# Designing a minibinder against a phage protein

The target was a phage protein with this sequence: MSKIARFSYKALATIYPVTHDDWTNADVYGAPYLINCAWERTDGTATDTNGNEVSNTITVFTELLHNMQPVQRPKNGWMIATGDTTNISDPLVAGANVITGIVEWDMSMFNDTPDYKIVTGG

The starting binder had this sequence: SLLEILASIWLDLRAFMRDLSDRRQRVPGADSERLRREINEARELYDVMEKLFDDVLDEEEAEEQ

In silico complex, binder last:
């Protein structure tokens, strides 16, 4: 990771792994972890493609690193909060949103590691 | 600051680089020479920005000594 890339992806986000327990019909949350990223948030009320109101959507760009160390790739259905909320074990309390999409870009033509977009909402 | 301005421009360049990556994977190769040229130009600009950022960063650290 170049110095400018590290400086540009200086923000933090917290990812919460989620597993669904069919017996209890409830979600089980794993240990949260950090990523370095650049994120943006759309506050307020928006309308999705079905006419439903959606609020507090975030978009996160990252190389899936924290302090230059690789981190676990998240999955759809996991949750993500802006900032460092690792001291909060419940993502609902932390104000996390459900991850609804993850895009990966091959950046090998630029001699670089893959780039990712994590989206919420929808 | 100048470092923050450079980082903002770099993020825009990164978005363009992502678009080139998408185009490389999605476009049948009818004009592969043009795409190759654009990739090389983006790479050259990225290298210039990386060096400029490093020089500005080094200069600021030296002034803090």
């Amino acid at each position: 990771m170049s110095k400018i890339a590290r400086f540009s992806y200086k923000a933090l986000a917290t990812i919460y792994p989620v597993t669904h327990d069919d017996w209890t019909n409830a979600d089980v949350y794993g240990a949260p972890y950090l990523i370095n990223c650049a994120w943006e948030r759309t506050d307020g009320t928006a309308t999705d493609t079905n006419g439903n109101e959606v609020s507090n959507t975030i978009t996160v760009f990252t190389e899936l690193l924290h302090n230059m160390q690789p981190v676990q790739r998240p999955k759809n259905g996991w949750m993500i909060a802006t900032g460092d909320t690792t001291n909060i074990s419940d993502p609902l309390v932390a104000g996390a949103n459900v991850i609804t999409g993850i895009v990966e870009w091959d950046m090998s033509m630029f001699n670089d590691t893959p780039d990712y977009k994590i989206v919420t909402g929808g | 600051s100048l470092l923050e301005i450079l980082a903002s421009i770099w993020l825009d360049l990164r978005a363009f680089m992502r678009d080139l990556s998408d185009r490389r994977q999605r476009v049948p190769g009818a004009d592969s020479e043009r795409l190759r040229r654009e990739i090389n130009e983006a790479r050259e600009l990225y290298d210039v920005m990386e060096k400029l950022f490093d020089d500005v960063l080094d200069e600021e650290e030296a002034e803090e000594q």

All structures and binding effects described here were computed, and only experiments could confirm them.

## Around target M109 and F110

The first mutant combined L6->D and R24->M in the binder's first helix. L6 had only grazed target I4, while R24 had rested against target M109. The mutant was strongly disfavored by the calculation, so the starting design remained the reference, the sequence on which further mutations were made and judged. D6 made no stable contact, M24 only brushed target M109, and binder L3, E4 and A7 all lost target F7, which binder W10 picked up. A charge near the hydrophobic target I4 may have shifted this end of the helix, although the two mutations were not separated.

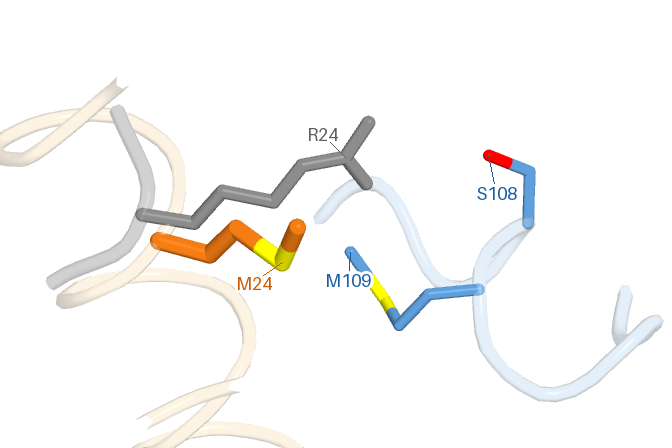
R24->M beside target S108 and M109, with the old side chain in gray, the new one in orange and target residues in blue. Each close-up shows one of several predicted models, with close polar atoms joined by dashes; the description keeps to bonds found in a majority of the models.

R34->K and Y46->K changed the second helix, where R34 had no lasting contact with the target and Y46 had hydrogen-bonded to target S2. This mutant was expected to be a stronger binder and became the reference, carrying both lysines forward. K34 still had no steady partner, but K46 hydrogen-bonded to the backbone of target F110 and lay against target D112. A flexible, positive side chain suits a loop offering backbone oxygens and a carboxylate, which made K46 the likelier, though unproven, contributor.

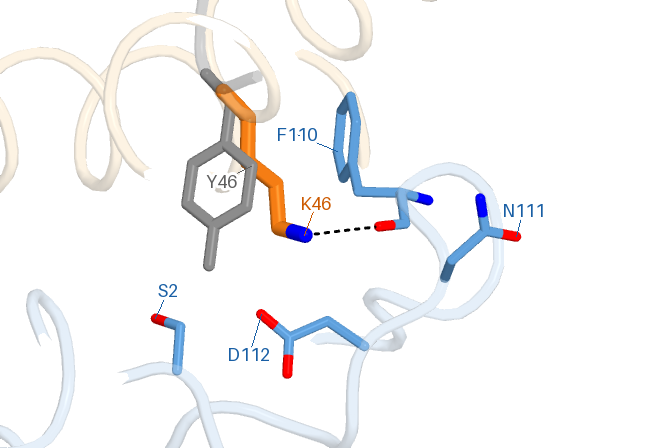
Y46->K with target S2, F110, N111 and D112.

## The first helix, from target I4 to W105

Next came W10->Y and L11->M. W10 had covered target I4, A5, S8 and Y9, and L11 had touched target S8 and Y9. The calculation favored the pair, and both entered the reference. Y10 kept only target I4 and A5, M11 retained the leucine's partners, and binder A7 lost target S8. The contacts did not explain the gain, though a smaller ring beside a more flexible side chain may have fitted with less strain.

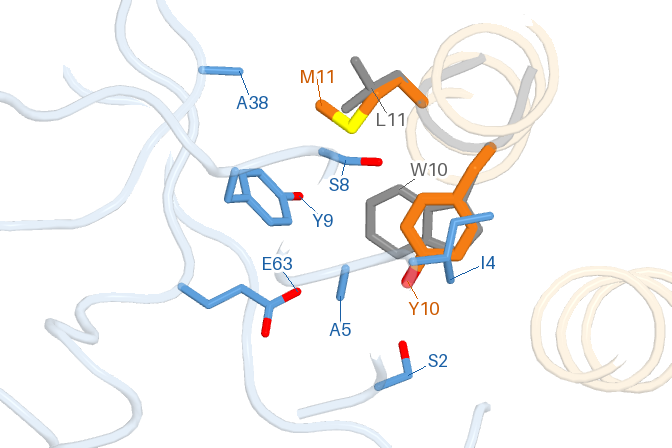
W10->Y and L11->M with target residues including I4, A5, S8 and Y9.

R14->L replaced an arginine that formed salt bridges with target E63, D112 and D115, and I39->M replaced a side chain lying against target M109 and F110. Predicted binding was about the same, and the reference was kept. L14 leaned on target Y9, and M39 touched only target F110. The salt bridges may have been worth little overall, since pairing charges also costs them some of their bound water.

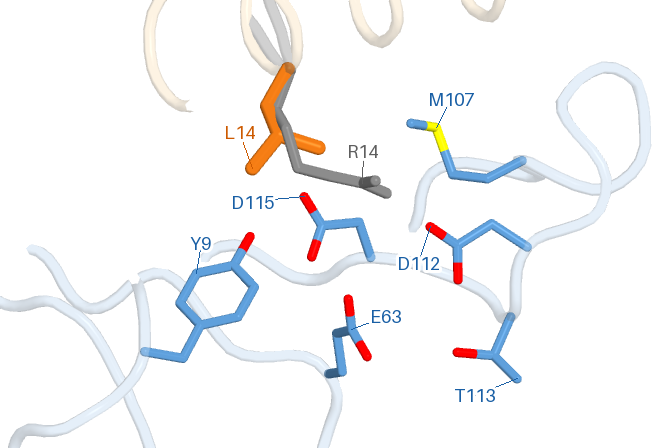
R14->L with target Y9, E63, D112 and D115.

Another mutant carried E4->V, S21->N and D54->Y. E4 had lain against target F7, S21 had touched target M109 and hydrogen-bonded to the backbone of target D106, and D54 had grazed target K3. It was expected to be a much weaker binder and was set aside. The complex could not be modelled reliably, leaving no new contacts to interpret. Asparagine might have crowded the target backbone where serine had fitted, but the other mutations could also have been responsible.

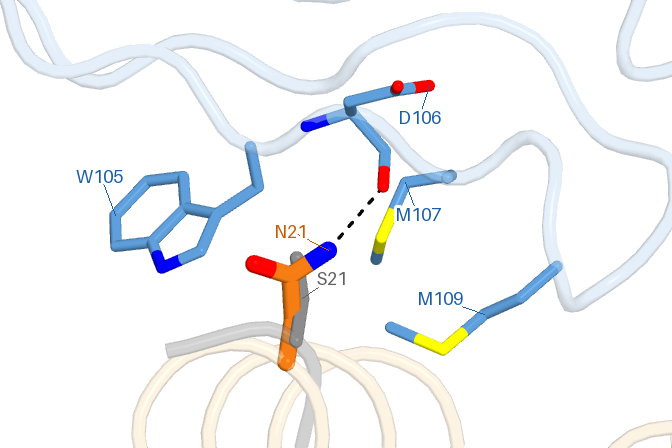
S21->N with target W105, D106, M107 and M109.

R14->L then returned alongside A7->S and D58->E. A7 had contacted target F7, R14 had held its salt bridges, and D58 had just reached target K3. This combination was favored by the calculation, and all three mutations passed into the reference. S7 stayed against target F7 and added a hydrogen bond to target S8. L14 only skimmed target Y9 and M107, E58 had no stable partner, and binder R18 lost target M107. Because the earlier mutant with L14 had brought no gain, the small hydroxyl group at position 7 was a plausible cause, although it was not tested alone.

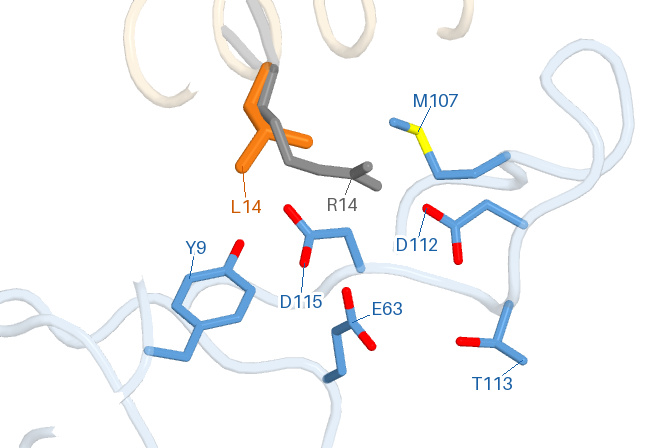
R14->L with target Y9, E63, M107, D112 and D115.

## The surfaces at target F7 and M109

E4->V and R24->K altered residues resting on target F7 and M109, respectively. The calculation had no clear preference, so neither was adopted. V4 and K24 kept the same partners, suggesting that these sites needed some hydrocarbon surface more than a particular end group. The result also pointed away from V4 as the sole cause of the earlier loss with N21 and Y54.

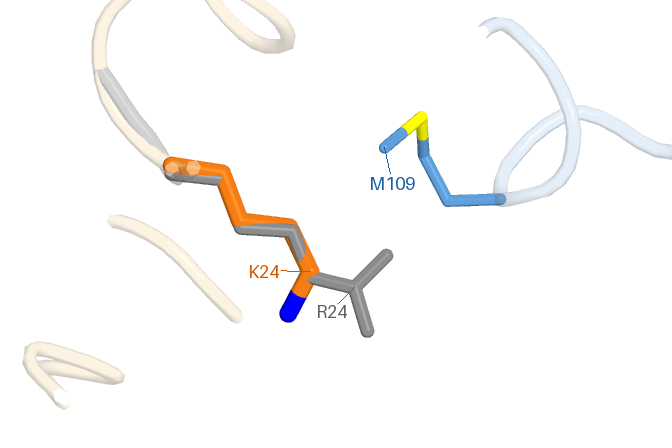
R24->K beside target M109.

In the second helix, R43->G was paired with F53->K. R43 had hydrogen-bonded to the backbone of target M109 and lain along target F110, while F53 had nestled among target K3, I4 and F7. The calculation strongly disfavored this mutant, and the reference stood. G43 scarcely reached target F110, and K53 kept only target F7. Contacts from the first helix also disappeared, including the hydrogen bond from binder S7 to target S8. Either mutation could have been costly, as glycine removes a side chain and tends to destabilize helices, while lysine brings charge to a largely hydrophobic patch.

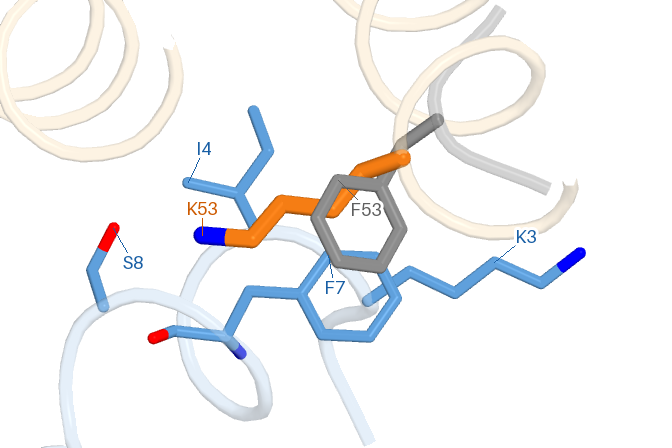
F53->K with target K3, I4, F7 and S8.

S21->A was tried with R24->K. S21 had touched target W105 and M109 and hydrogen-bonded to the backbone of target D106, and R24 had contacted target M109. The mutant was expected to bind about as well as the reference, which was retained. A21 made only glancing contact with the serine's partners, K24 stayed on target M109, and binder Y10 gained target S8. The serine's hydrogen bond thus appeared dispensable when the replacement was small.

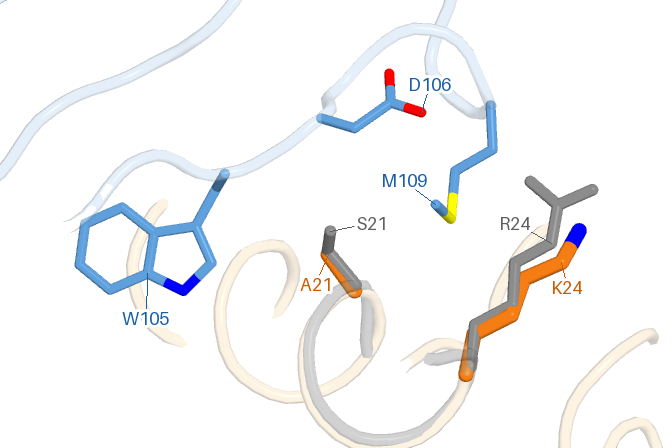
S21->A and R24->K with target W105, D106 and M109.

R24->W and I39->T changed two neighbors of target M109, of which I39 also touched target F110. The pair was neither favored nor disfavored by the calculation and was not carried forward. W24 and T39 preserved those contacts, although binder K46 lost its hydrogen bond to target F110. Position 24 seemed to have room for a large ring, and threonine, branched like isoleucine, may have offered enough of the same shape.

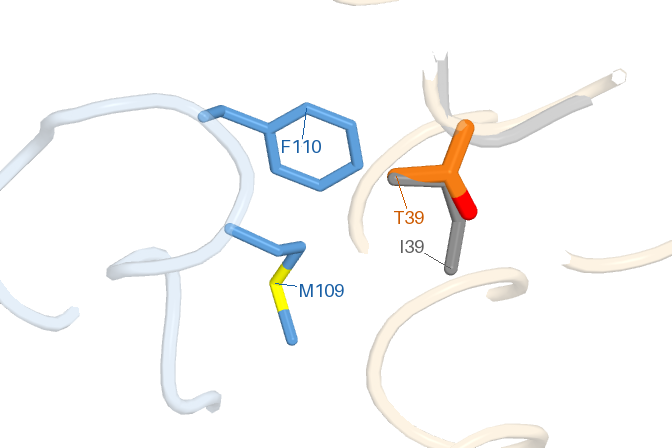
I39->T with target M109 and F110.

## Near target W105 and F61

Y10->M, L20->F and S21->F were introduced together. Y10 had contacted target I4 and A5, L20 had met target F110, and S21 had sat against target W105, D106 and M109. A much weaker binder was expected, and the reference did not change. No trustworthy arrangement of the complex emerged. Adjacent phenylalanines may have been too bulky for the target loop, but loss of the ring at position 10 could also have mattered.

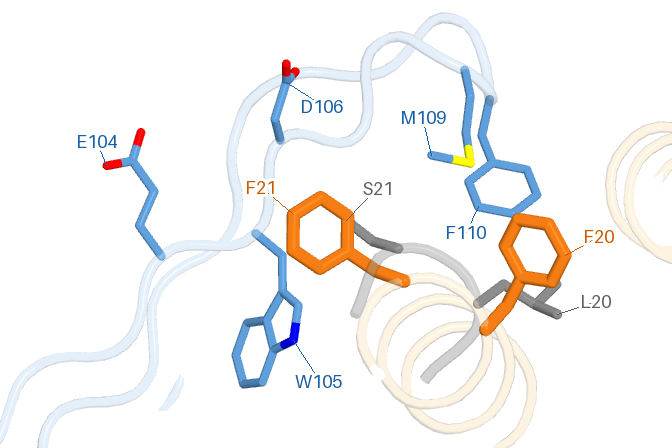
S21->F and L20->F with target W105, D106, M109 and F110.

M11->W replaced a residue lying on target S8 and Y9, and L57->P replaced one in slight contact with target K3. The mutant was disfavored by the calculation and dropped. W11 kept the methionine's partners and reached target A38 and F61 as well, while P57 had no stable contact. Meanwhile, binder E4 lost target F7 and binder Y10 lost target A5. The large ring may have displaced its helix, or proline may have distorted the other one, outweighing the added contacts.

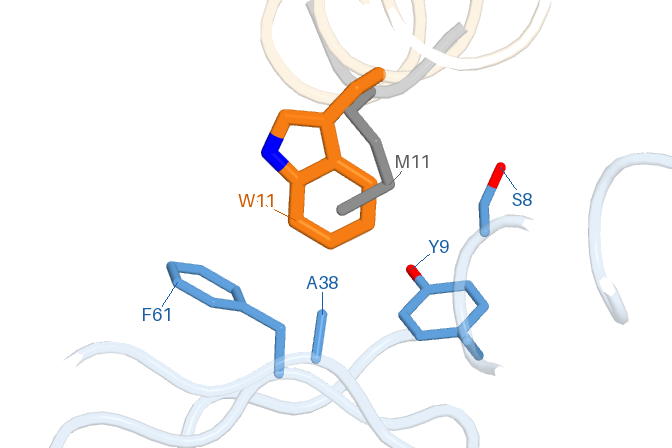
M11->W with target S8, Y9, A38 and F61.

## The target loop from M109 to N111

L6->E, R24->M and R43->E formed the next mutant. L6 had brushed target I4, R24 had touched target M109, and R43 had engaged both the backbone of target M109 and target F110. The calculation strongly disfavored the combination, and none of it was kept. E6 had no steady partner, M24 remained on target M109, and E43 only grazed target M109, F110 and N111. Binder E4 and S7 lost their hold on the target helix, while binder L13 and L14 met target I4. Glutamate cannot donate arginine's hydrogen bond, which offered one explanation. The loss of contacts with target F7 also echoed the earlier mutant with an acid at position 6.

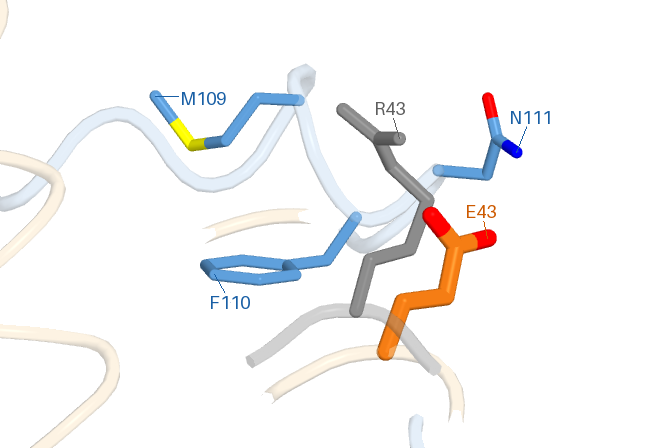
R43->E with target M109, F110 and N111.

S7->M was combined with R43->V. S7 had touched target F7 and hydrogen-bonded to target S8, and R43 had held the target loop at M109 and F110. This mutant was expected to be a far weaker binder, leaving the reference in place. M7 and V43 still contacted target F7 and F110, respectively, but their side chains could not supply the hydrogen bonds, and contacts around target I4 rearranged. Glycine, glutamate and valine at position 43 had all accompanied large predicted losses. That pattern suggested a need for arginine's reach and hydrogen bond, although each came with other mutations.

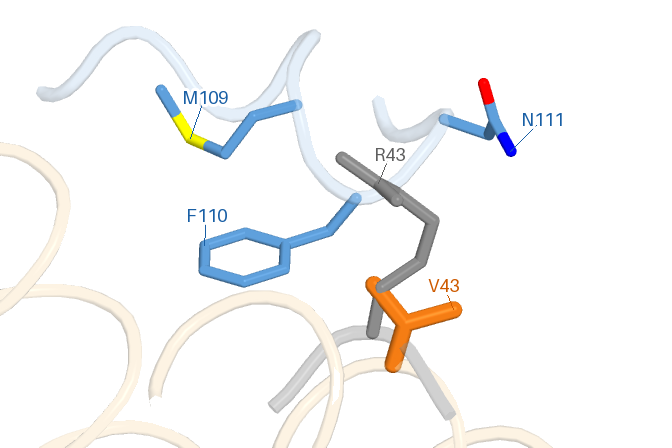
R43->V with target M109, F110 and N111.

## Around target M107

M17->R, R18->F and F53->Y spanned both helices. M17 had rested on target M107 and F110, and F53 on target K3, I4 and F7. R18 had lain against target F61 and W105, hydrogen-bonded to target Y9 and formed a salt bridge with target D115. The mutant was heavily disfavored by the calculation and was discarded. Without a dependable model of the complex, the cause remained uncertain. Plausibly, R17 put charge on a hydrophobic surface while F18 gave up polar interactions that phenylalanine cannot make.

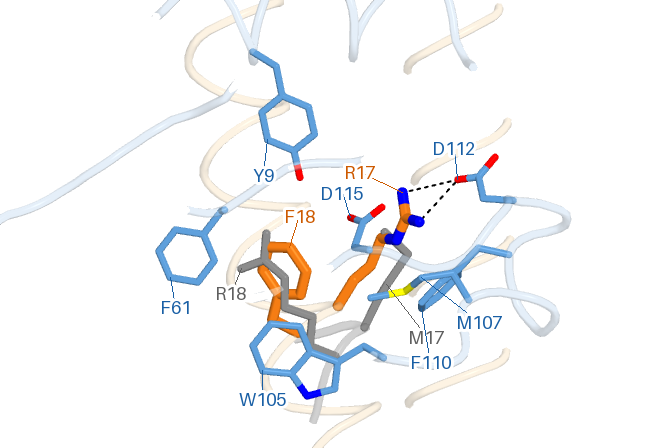
R18->F and M17->R with target Y9, F61, W105, M107, F110 and D115.

L13->N, M17->Y and S21->I followed. L13 had no lasting target contact, M17 had touched target M107 and F110, and S21 had met target W105, D106 and M109. The result was expected to be a weaker binder and did not replace the reference. N13 found no stable partner, and Y17 kept the methionine's contacts. I21 touched target W105 and M107 without the backbone hydrogen bond, while binder L20 lost target F110 and binder K46 lost its hydrogen bond there. Since alanine had been tolerated at position 21, added bulk at 17 or 21 seemed a likelier cause than the missing hydroxyl, though asparagine may also have weakened the helix.

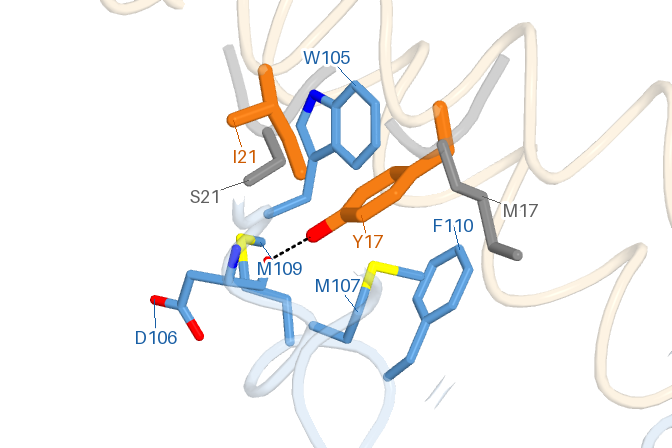
S21->I and M17->Y with target W105, D106, M107, M109 and F110.

L3->S, L14->E and I39->F replaced three aliphatic residues. L3 had contacted target F7, L14 had lightly touched target Y9 and M107, and I39 had lain against target M109 and F110. The calculation strongly disfavored this mutant, and the reference was retained. The binder could not be placed with confidence. E14 may have been repelled by target E63, D112 and D115, the acids once paired with binder R14, but a lost hydrophobic contact at position 3 or crowding at 39 was also possible.

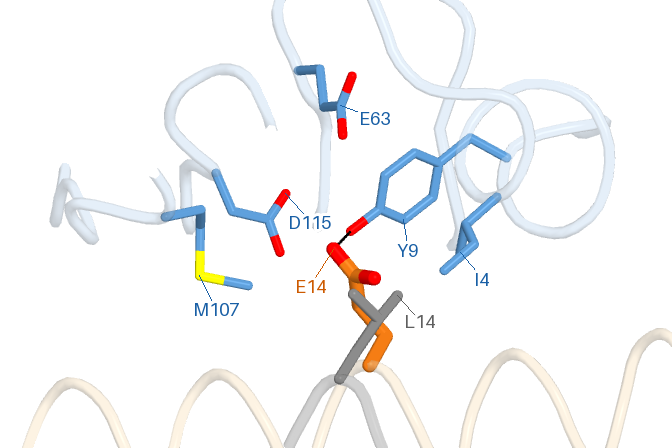
L14->E with target I4, Y9, E63, M107 and D115.

## The whole interface

The best design carried A7->S, W10->Y, L11->M, R14->L, R34->K, Y46->K and D58->E. It was expected to be a much stronger binder than the starting design, and its interface was modelled with confidence.

Its sequence was: SLLEILSSIYMDLLAFMRDLSDRRQRVPGADSEKLRREINEARELKDVMEKLFDDVLEEEEAEEQ

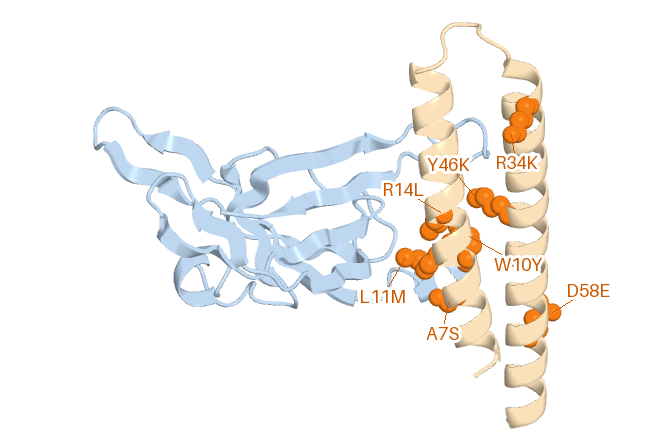
The final complex, with the target in pale blue, the binder in pale orange and side chains that differ from the start as orange spheres.

The predictions favored a binder that covered two hydrophobic regions of the target and placed hydrogen bonds beside them, although the preference at any single position was inferred from mutations made in groups. Against the target stretch from K3 to Y9, the favored binder had hydrophobic L3 and F53, a small polar S7, a moderately sized ring at Y10 and a flexible M11. Against target M107, M109 and F110, it had nonpolar M17, L20 and I39, with the long, positive R43 and K46 donating hydrogen bonds to the loop backbone. Binder K46 also paired with target D112, and binder R18 linked target Y9, F61, W105 and D115.

The calculation tolerated valine at binder position 4, leucine or arginine at 14, alanine in place of serine at 21, lysine or tryptophan at 24, and methionine or threonine at 39. It disfavored mutants that put an acid at 6 or 14, enlarged residue 21, replaced M17, R18, R43 or F53, or introduced glycine or proline into the second helix.